Mutating an antibody Fv against ribosomal protein uS17c

A phenylalanine sits in a loop of the small ribosomal subunit protein uS17c, its aromatic ring set among polar and acidic neighbours. That loop and the nearby strands form the site addressed here by an antibody Fv, made of a heavy and a light variable domain.

The target sequence is: MAKKETSGIVVSNKMNKTIVVAVKKQIPHKKYGKIITKTNKYYAHDSFNECCIGDRVKIQEIRPLSKNKRWNLIELITKK

The starting Fv is: VH: QVQLVQSGAEVKKPGASVKVSCKASGYGVDKRAIHWVRQAPGQGLEYMGWIIQKKGMINYAQKFQGRVTMTRDTSISTVYMEVRRLRSDDTAVYYCATLRPLDNVWGQGTLVTVSS VL: DIVMTQSPSSLSASVGDRVTITCRASQNILDGLHWYQHEPGKAPKLLIYAADNLAGGVTSRFSGSGSGTDFTLTISTLQPEDFATYYCLQLYSSIATFGGGTKVDIK

Computed backbone of the complex, before any changes:
């Protein structure tokens, strides 16, 4: 029962101990046949308020899954 | 890779203060919370608090409010933890650490001995 | 601060035994619970993060489970090198807290 992991960019840190992470994925546009980029936003728990807007982070699902679930912040990616 | 190097062992008398340093190196370490944890002889691990160099944010565990002060010198990438009004039960090994799951790094520890 | 109640405080077991250590949080911490192995004179070593994720370089004899308030660390087949004290740590709140520890003695 592996938890899903993904990476993205912090776009908000306004909520206490919570960040919003934008994750881009490419999907085919059914009508036009082109590849388009879709951005999904995830809420992640940042208990020490470490993150700033623009930070690259890795996040992991929390179980059990729900529509309003927060993800875990597991890494603040500091490599270029 | 983050590395944390602490100052050396200290012997203090009751009533004195001690200031332990933790020099942090590594890309982006100034954004990380650096946590302080201690262990007295024969006791469990005890969480003390954290500091973030870049943001200047600090938070103390309730037990240590009022006796512990954390500071930083960002020009040398160093954080400090000071315990005032030392008592014999403050004798412990003090650690600084980063505690993110995929960036879990500990300093080597600093023994502080408080004896009359 | 969130109180972490860890049990047992100590146990003795034989090589090959299955060992179970529990930790209970005073409030819901989701899966914000981590397990450490600690030997005196060394820094603590992370075993399990976020309740059930094995840390890098850690033997698969260790596993974690639980969420919310009740968490378990399991050593499936105890080995002589597993003699140590084990701590749970919550990182959910803005102030972390350790459990009281479980000393594992190997007979």
């Amino acid at each position: 029962m592996a938890k899903k992991e993904t990476s993205g960019i912090v776009v908000s840190n306004k909520m206490n101990k919570t960040i919003v992470v934008a994750v881009k994925k490419q999907i085919p546009h059914k009508k036009y046949g082109k590849i388009i980029t879709k951005t999904n936003k995830y809420y992640a728990h940042d208990s020490f308020n470490e993150c700033c807007i623009g930070d690259r982070v890795k996040i992991q699902e929390i179980r059990p899954l729900s529509k309003n679930k927060r993800w875990n912040l597991i890494e603040l990616i500091t490599k270029k | 890779q983050v590395q944390l190097v602490q100052s050396g062992a200290e012997v203090k008398k009751p009533g004195a203060s001690v200031k332990v340093s933790c020099k942090a190196s590594g890309y982006g370490v100034d954004k990380r919370a650096i946590h302080w944890v201690r262990q007295a002889p024969g006791q469990g691990l005890e969480y003390m608090g954290w500091i973030i160099q870049k943001k200047g944010m600090i938070n103390y565990a309730q037990k240590f409010q009022g006796r512990v002060t954390m500071t930083r010198d960002t020009s040398i990438s160093t954080v400090y933890m000071e315990v005032r009004r030392l008592r014999s039960d403050d004798t412990a090994v003090y650690y600084c650490a980063t505690l993110r799951p995929l960036d879990n790094v500990w300093g080597q520890g600093t023994l502080v001995t408080v004896s009359s | 601060d969130i109180v972490m109640t860890q049990s047992p405080s100590s146990l003795s077991a034989s090589v090959g035994d299955r060992v179970t250590i529990t930790c209970r949080a005073s409030q819901n911490i989701l899966d914000g619970l981590h397990w450490y192995q600690h030997e005196p004179g060394k820094a603590p070593k992370l075993l399990i993060y976020a309740a059930d994720n094995l840390a890098g370089g850690v033997t698969s004899r260790f596993s974690g489970s639980g969420s919310g308030t009740d968490f378990t660390l399991t050593i499936s087949t105890l080995q002589p090198e597993d003699f140590a004290t084990y701590y749970c740590l919550q990182l959910y709140s803005s102030i972390a807290t350790f459990g009281g520890g479980t000393k594992v003695d190997i007979k």

The structures are all models, so read every effect on binding as a prediction, not a measurement. Numbering runs sequentially along each chain and follows no antibody scheme. Antibody residues are labelled heavy or light.

In the starting model, target F48 lies against heavy A33, H35 and W50 and light L91. Heavy K31 forms a salt bridge with target D55, and heavy R100 pairs with target D46 and E50. Heavy P101 and L102 rest on the strand around target I74, while the light chain reaches target K3, H45, Q60 and I62. Each design below makes one mutation in the parent sequence, meaning the best sequence so far, and is compared with it.

Light Y92S, in CDR-L3, ranks about level with the parent sequence. The tyrosine lies against target H45 and hydrogen-bonds to it through its own backbone. Serine removes the ring, but the variant cannot be placed on the target reliably, so contacts do not explain why the ranking holds. The tyrosine stays.

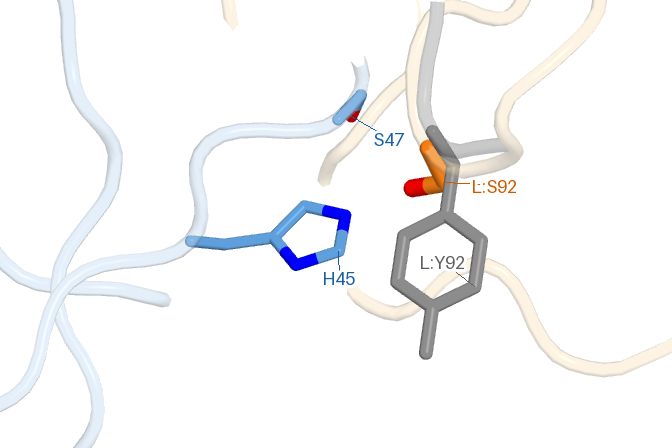
Light Y92S is shown near target H45 and S47, with the old side chain in gray, the new one in orange and the target residues in blue. Dashes in these pictures mark polar contacts in a single prediction; the description keeps to bonds found in a majority of the models.

Light N53T, in CDR-L2, is predicted to be helpful. Asparagine and threonine both hydrogen-bond to target Q60, so the direct contact is preserved. The difference appears nearby, where the framework residue light Y49 gains a hydrogen bond to target E5 and settles against target I74. Threonine branches close to the backbone and has fewer ways to turn, which may help organize this corner of the interface. The mutation joins the parent sequence.

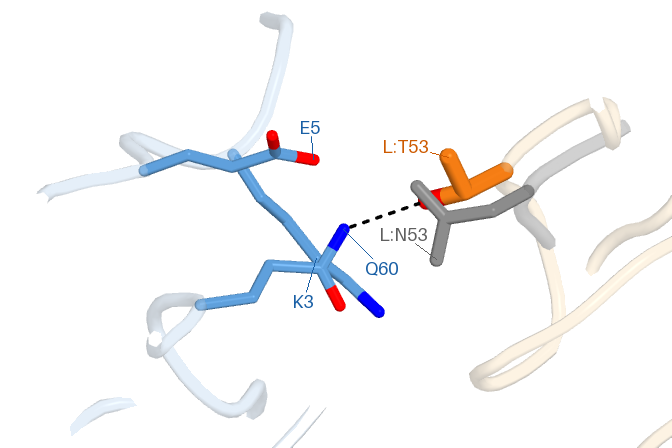
Light N53T is shown with target K3, E5 and Q60.

Heavy I52V, in CDR-H2, is predicted to be harmless but brings no advantage. Isoleucine rests against target E50, whereas valine, one carbon smaller, only grazes target F48. Elsewhere, heavy K31 gains packing against target D55, and heavy L102 against target K58. These gains may offset the local loss. The parent sequence keeps isoleucine.

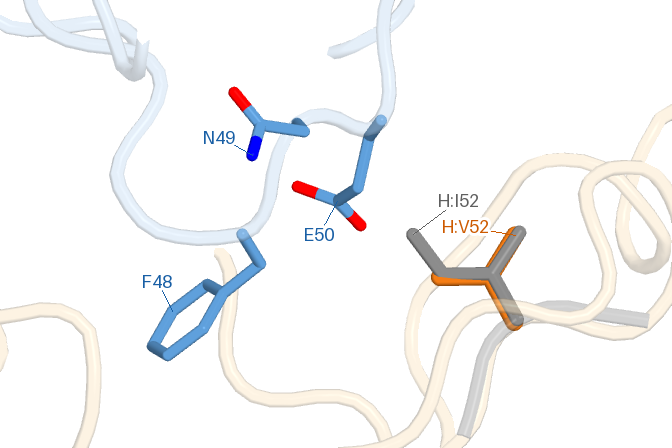
Heavy I52V appears beside target F48, N49 and E50.

Heavy R100K, in CDR-H3, leaves the ranking essentially unchanged. Arginine forms salt bridges with target D46 and E50, lies against target F48 and L73, and hydrogen-bonds to the L73 backbone. Lysine retains the bridge to E50 and lies along target L73 and I74, while the backbone of light Y92 gains a hydrogen bond to target S47. Arginine's wider polar network therefore seems replaceable, although lysine is not carried forward.

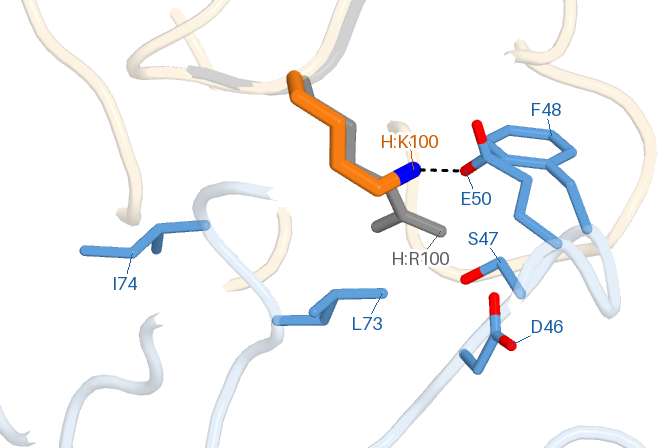
Heavy R100K is drawn among target D46, F48, E50, L73 and I74.

Heavy W50E, in CDR-H2, is predicted to destabilize the complex severely. Tryptophan offers target F48 a broad aromatic surface. The glutamate variant has no dependable modelled pose, so its contacts are unknown. A likely explanation is that a smaller, charged side chain covers a phenyl ring poorly and is unwelcome beside an already acidic loop. The tryptophan is retained.

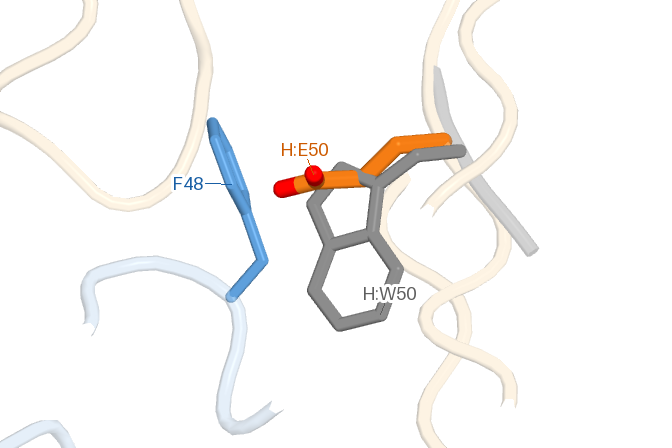
Heavy W50E is shown by target F48, with the variant laid onto the earlier design's pose.

With heavy R100L, the design scores above the parent sequence. Leucine gives up the salt bridges to target D46 and E50, the contact with target F48 and the hydrogen bond to the target L73 backbone. It fits against target L73 and E75, and the light Y92 backbone gains a hydrogen bond to target S47. That bond also appears with lysine, so it is unlikely to explain the result alone. A charged group must shed water to enter an interface, and salt bridges do not always repay the cost, so nonpolar packing on this strand may be the better bargain. Leucine is carried forward alongside light T53.

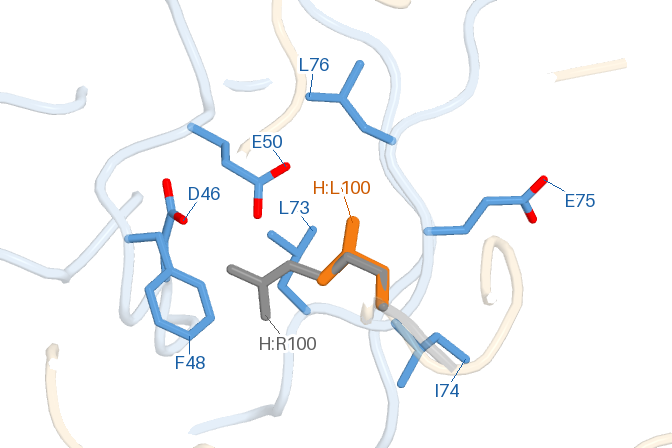
Heavy R100L is shown with target D46, F48, E50 and the stretch from L73 to L76.

Heavy L100P ranks far worse than the leucine parent. The packing against target L73 and E75 disappears, and proline finds no lasting contact of its own. Heavy L102 loses its backbone-to-backbone hydrogen bond with target I74, and the hydrogen bonds from heavy R32 to target L76 and from heavy Y27 to target T78 also go. A new salt bridge from heavy R32 to target E50 and packing of heavy L102 against target L73 do not compensate. Proline restricts the backbone and probably bends CDR-H3 out of register with the strand. Leucine stays.

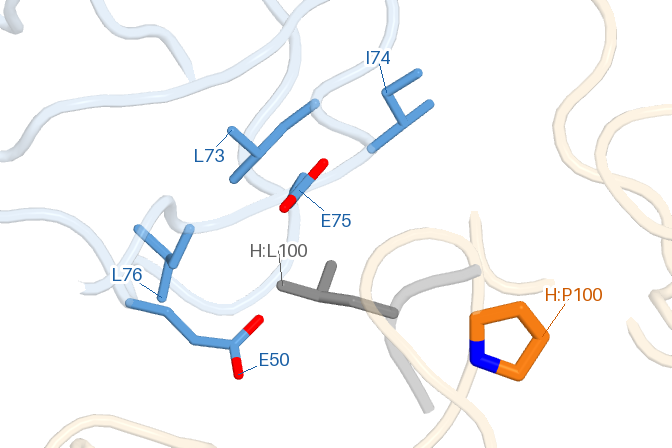
Heavy L100P appears with target E50, L73, I74, E75 and L76.

Light L30F, in CDR-L1, is predicted to be neutral. Leucine sits against target I62, while the larger phenylalanine only brushes it. Extra hydrophobic surface is useful only where it fits, and this ring apparently finds nothing more to cover. The mutation is not kept.

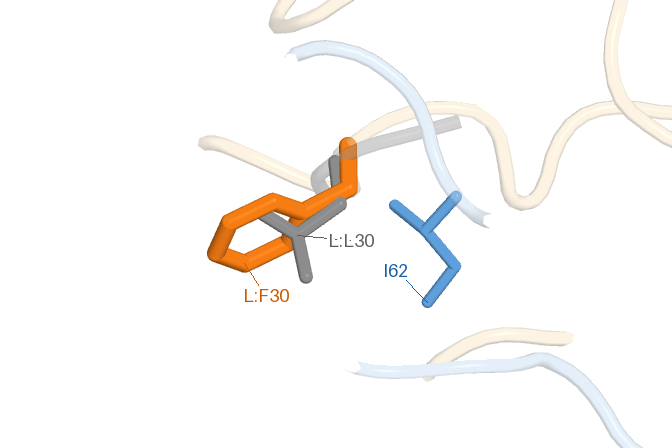
Light L30F is drawn next to target I62.

Heavy K31R, in CDR-H1, scores about the same as the parent sequence. Both side chains form a salt bridge with target D55, and arginine also leans on target C52. The shared positive charge may be what matters, since the added contact brings no evident benefit. Lysine remains.

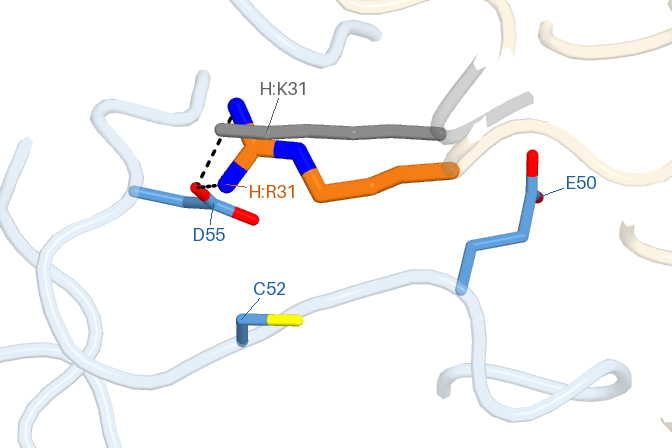
Heavy K31R is shown near target E50, C52 and D55.

Heavy A33K, also in CDR-H1, is predicted to be very harmful. Alanine fits against target F48 and E50, with its backbone hydrogen-bonded to E50. Lysine might look like a natural partner for that glutamate, but the variant yields no trustworthy arrangement on the target. With the backbone so close to the target loop, there is probably no room for a long side chain. The parent sequence keeps alanine.

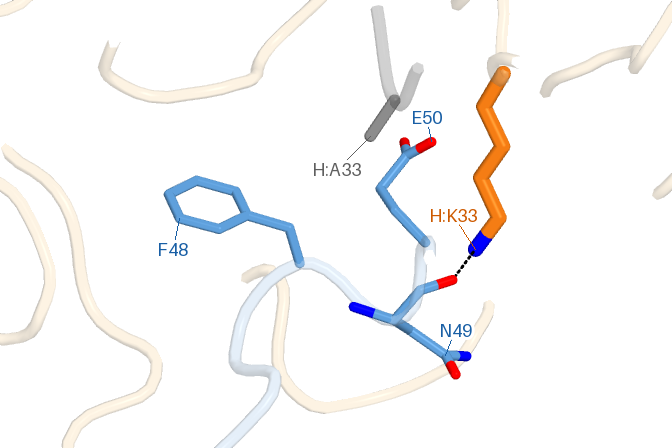
Heavy A33K appears with target F48, N49 and E50.

Heavy R32Q, one position earlier, makes no clear difference to the ranking. Arginine hydrogen-bonds to the backbone of target L76, whereas glutamine makes only glancing contact with target E50 and L76. Heavy D103 picks up a hydrogen bond to the L76 backbone but also comes close to the like charge of target E75. The changes may roughly cancel, and arginine is retained.

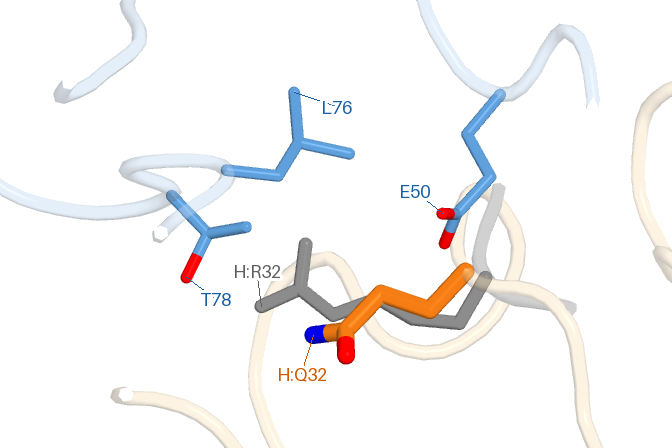
Heavy R32Q is drawn with target E50, L76 and T78.

Heavy K54R, in CDR-H2, is predicted to stabilize the complex. Lysine has no persistent contact with the target. Arginine hydrogen-bonds to the backbone of target E50, lies against target C52 and forms a salt bridge with target D55. Because the charge is unchanged, the gain plausibly comes from arginine's longer reach and its flat guanidinium group, which can donate hydrogen bonds in several directions. Heavy A33 loses its contact with target F48, apparently an affordable price. The parent sequence now carries heavy R54 as well as heavy L100 and light T53.

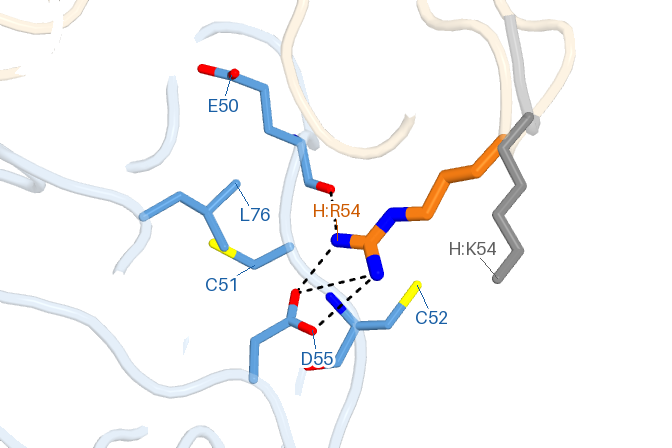
Heavy K54R is shown with target E50, C51, C52 and D55.

Heavy R54N scores below this new parent. Asparagine keeps none of arginine's contacts with target E50, C52 and D55, and the return of heavy A33 to target F48 does not make up for them. A short, neutral amide seems unable to span the gap, which supports the idea that both reach and a suitable charged group count here. Arginine stays.

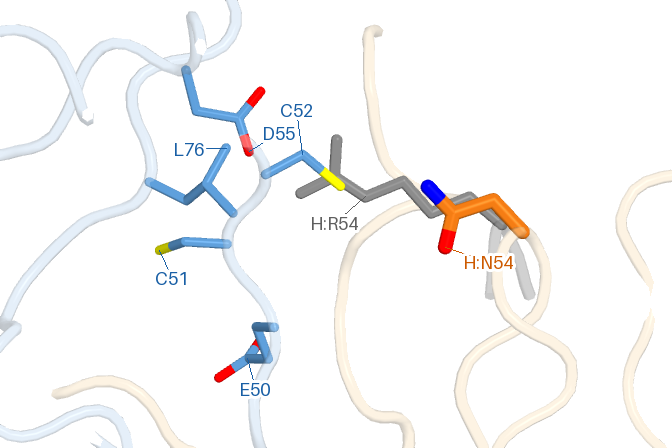
Heavy R54N is shown with target E50, C51, C52 and D55.

Light S93N, in CDR-L3, ranks neither clearly better nor clearly worse. Serine skims target S47 and F48, while asparagine hydrogen-bonds to target K17. Such a bond may simply replace one that each partner could make with water. The parent sequence is unchanged.

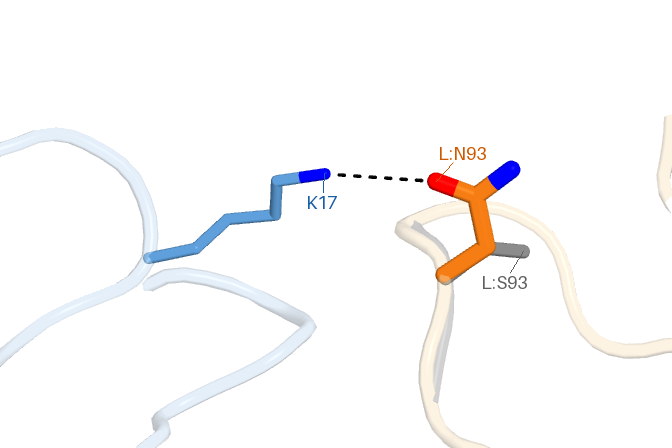
Light S93N appears beside target K17.

Heavy L100V, in CDR-H3, scores far below the parent sequence. Leucine lies against target L73 and E75, but valine leaves L73 and contacts target I74, E75 and L76. Heavy R54 also loses its interactions with target E50, C52 and D55, although heavy A33 regains target F48. The shorter side chain, branched next to the backbone, may shift how the heavy chain sits and so disturb another loop. Hydrophobicity alone is evidently not enough, and leucine is kept.

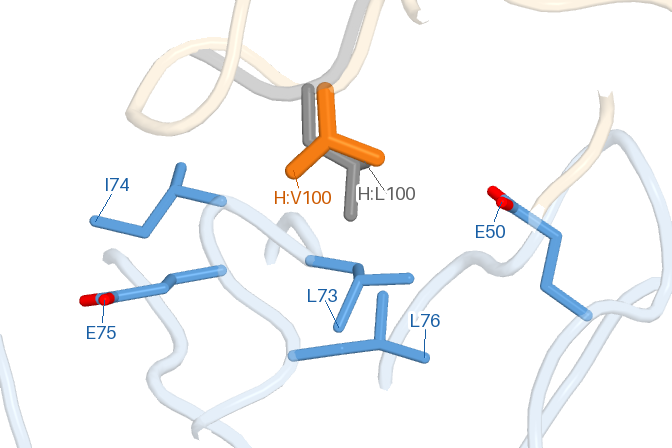
Heavy L100V is drawn with target E50 and the stretch from L73 to L76.

Light S94I, in CDR-L3, is predicted to have little effect. Serine sits at the fringe of target K17, S47 and F48. Isoleucine meets them just as lightly and also brushes target N49, so its bulk seems to find no snug fit. Serine remains.

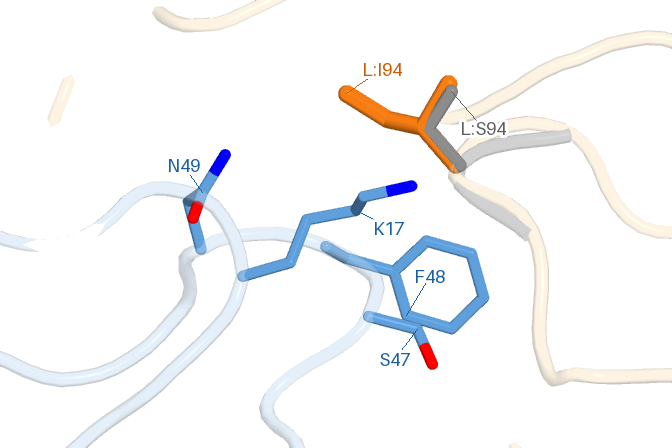
Light S94I is shown near target K17, S47, F48 and N49.

Light D52A, in CDR-L2, ranks on a par with the parent sequence. The aspartate's salt bridge with target K3 is lost, and alanine puts no stable contact in its place. Light D31 also pairs with K3, which may make this bridge dispensable. The mutation is not adopted.

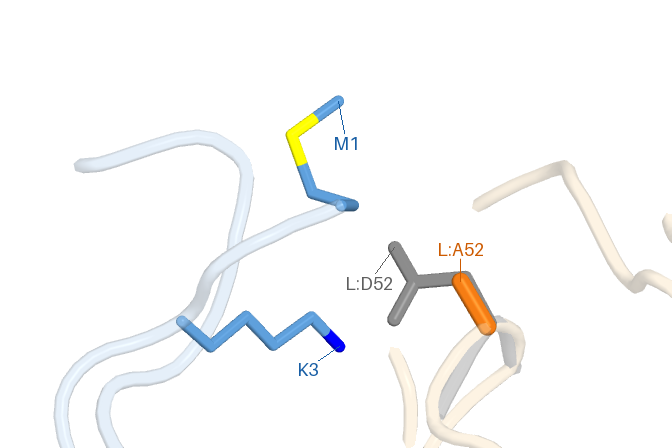
Light D52A appears with target M1 and K3.

Heavy P101V, in CDR-H3, ranks worse. Both residues rest against target I74, so the contacts do not explain the drop. One possibility is that proline holds the loop in a useful shape here, even though it is disruptive one position earlier. The proline stays.

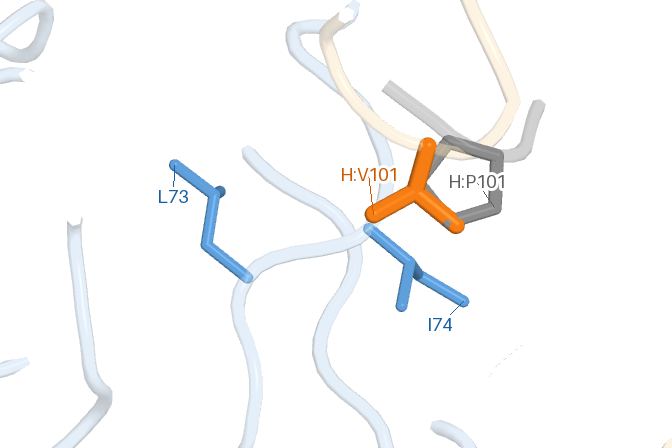
Heavy P101V is drawn beside target L73 and I74.

The best design overall combines light N53T, heavy R100L and heavy K54R. It ranks far better than the starting Fv, and its interface is predicted with confidence.

Its sequence is: VH: QVQLVQSGAEVKKPGASVKVSCKASGYGVDKRAIHWVRQAPGQGLEYMGWIIQRKGMINYAQKFQGRVTMTRDTSISTVYMEVRRLRSDDTAVYYCATLLPLDNVWGQGTLVTVSS VL: DIVMTQSPSSLSASVGDRVTITCRASQNILDGLHWYQHEPGKAPKLLIYAADTLAGGVTSRFSGSGSGTDFTLTISTLQPEDFATYYCLQLYSSIATFGGGTKVDIK

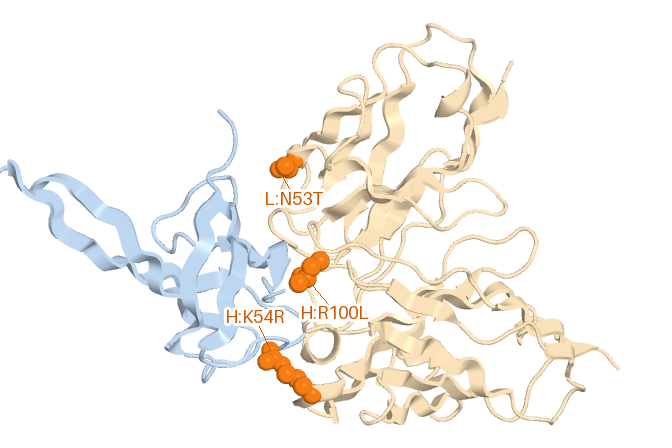
The whole final complex is shown with the target in pale blue, the Fv in pale orange and the side chains that differ from the start as orange spheres.

Against this target, the predictions favor a binder that holds both the F48 loop and the strand from L73 to L76. At the loop, they favor a broad aromatic side chain at heavy 50, covering target F48 together with heavy H35 and light L91, and a small residue at heavy 33, whose backbone meets target E50. Target D55 is well served by positive charge: either lysine or arginine at heavy 31, and arginine in preference to lysine or asparagine at heavy 54.

Along the strand, the models prefer leucine at heavy 100 and proline at heavy 101, with the backbone of heavy L102 bonded to target I74. Threonine at light 53 keeps a hydrogen bond to target Q60 and comes with added contacts from light Y49. The substitutions tried at light 30, 52, 92, 93 and 94 and at heavy 32 and 52 change little. The choices to avoid, on these predictions, are an acid in place of heavy W50, a long charged side chain at heavy 33, proline or valine at heavy 100, and valine at heavy 101.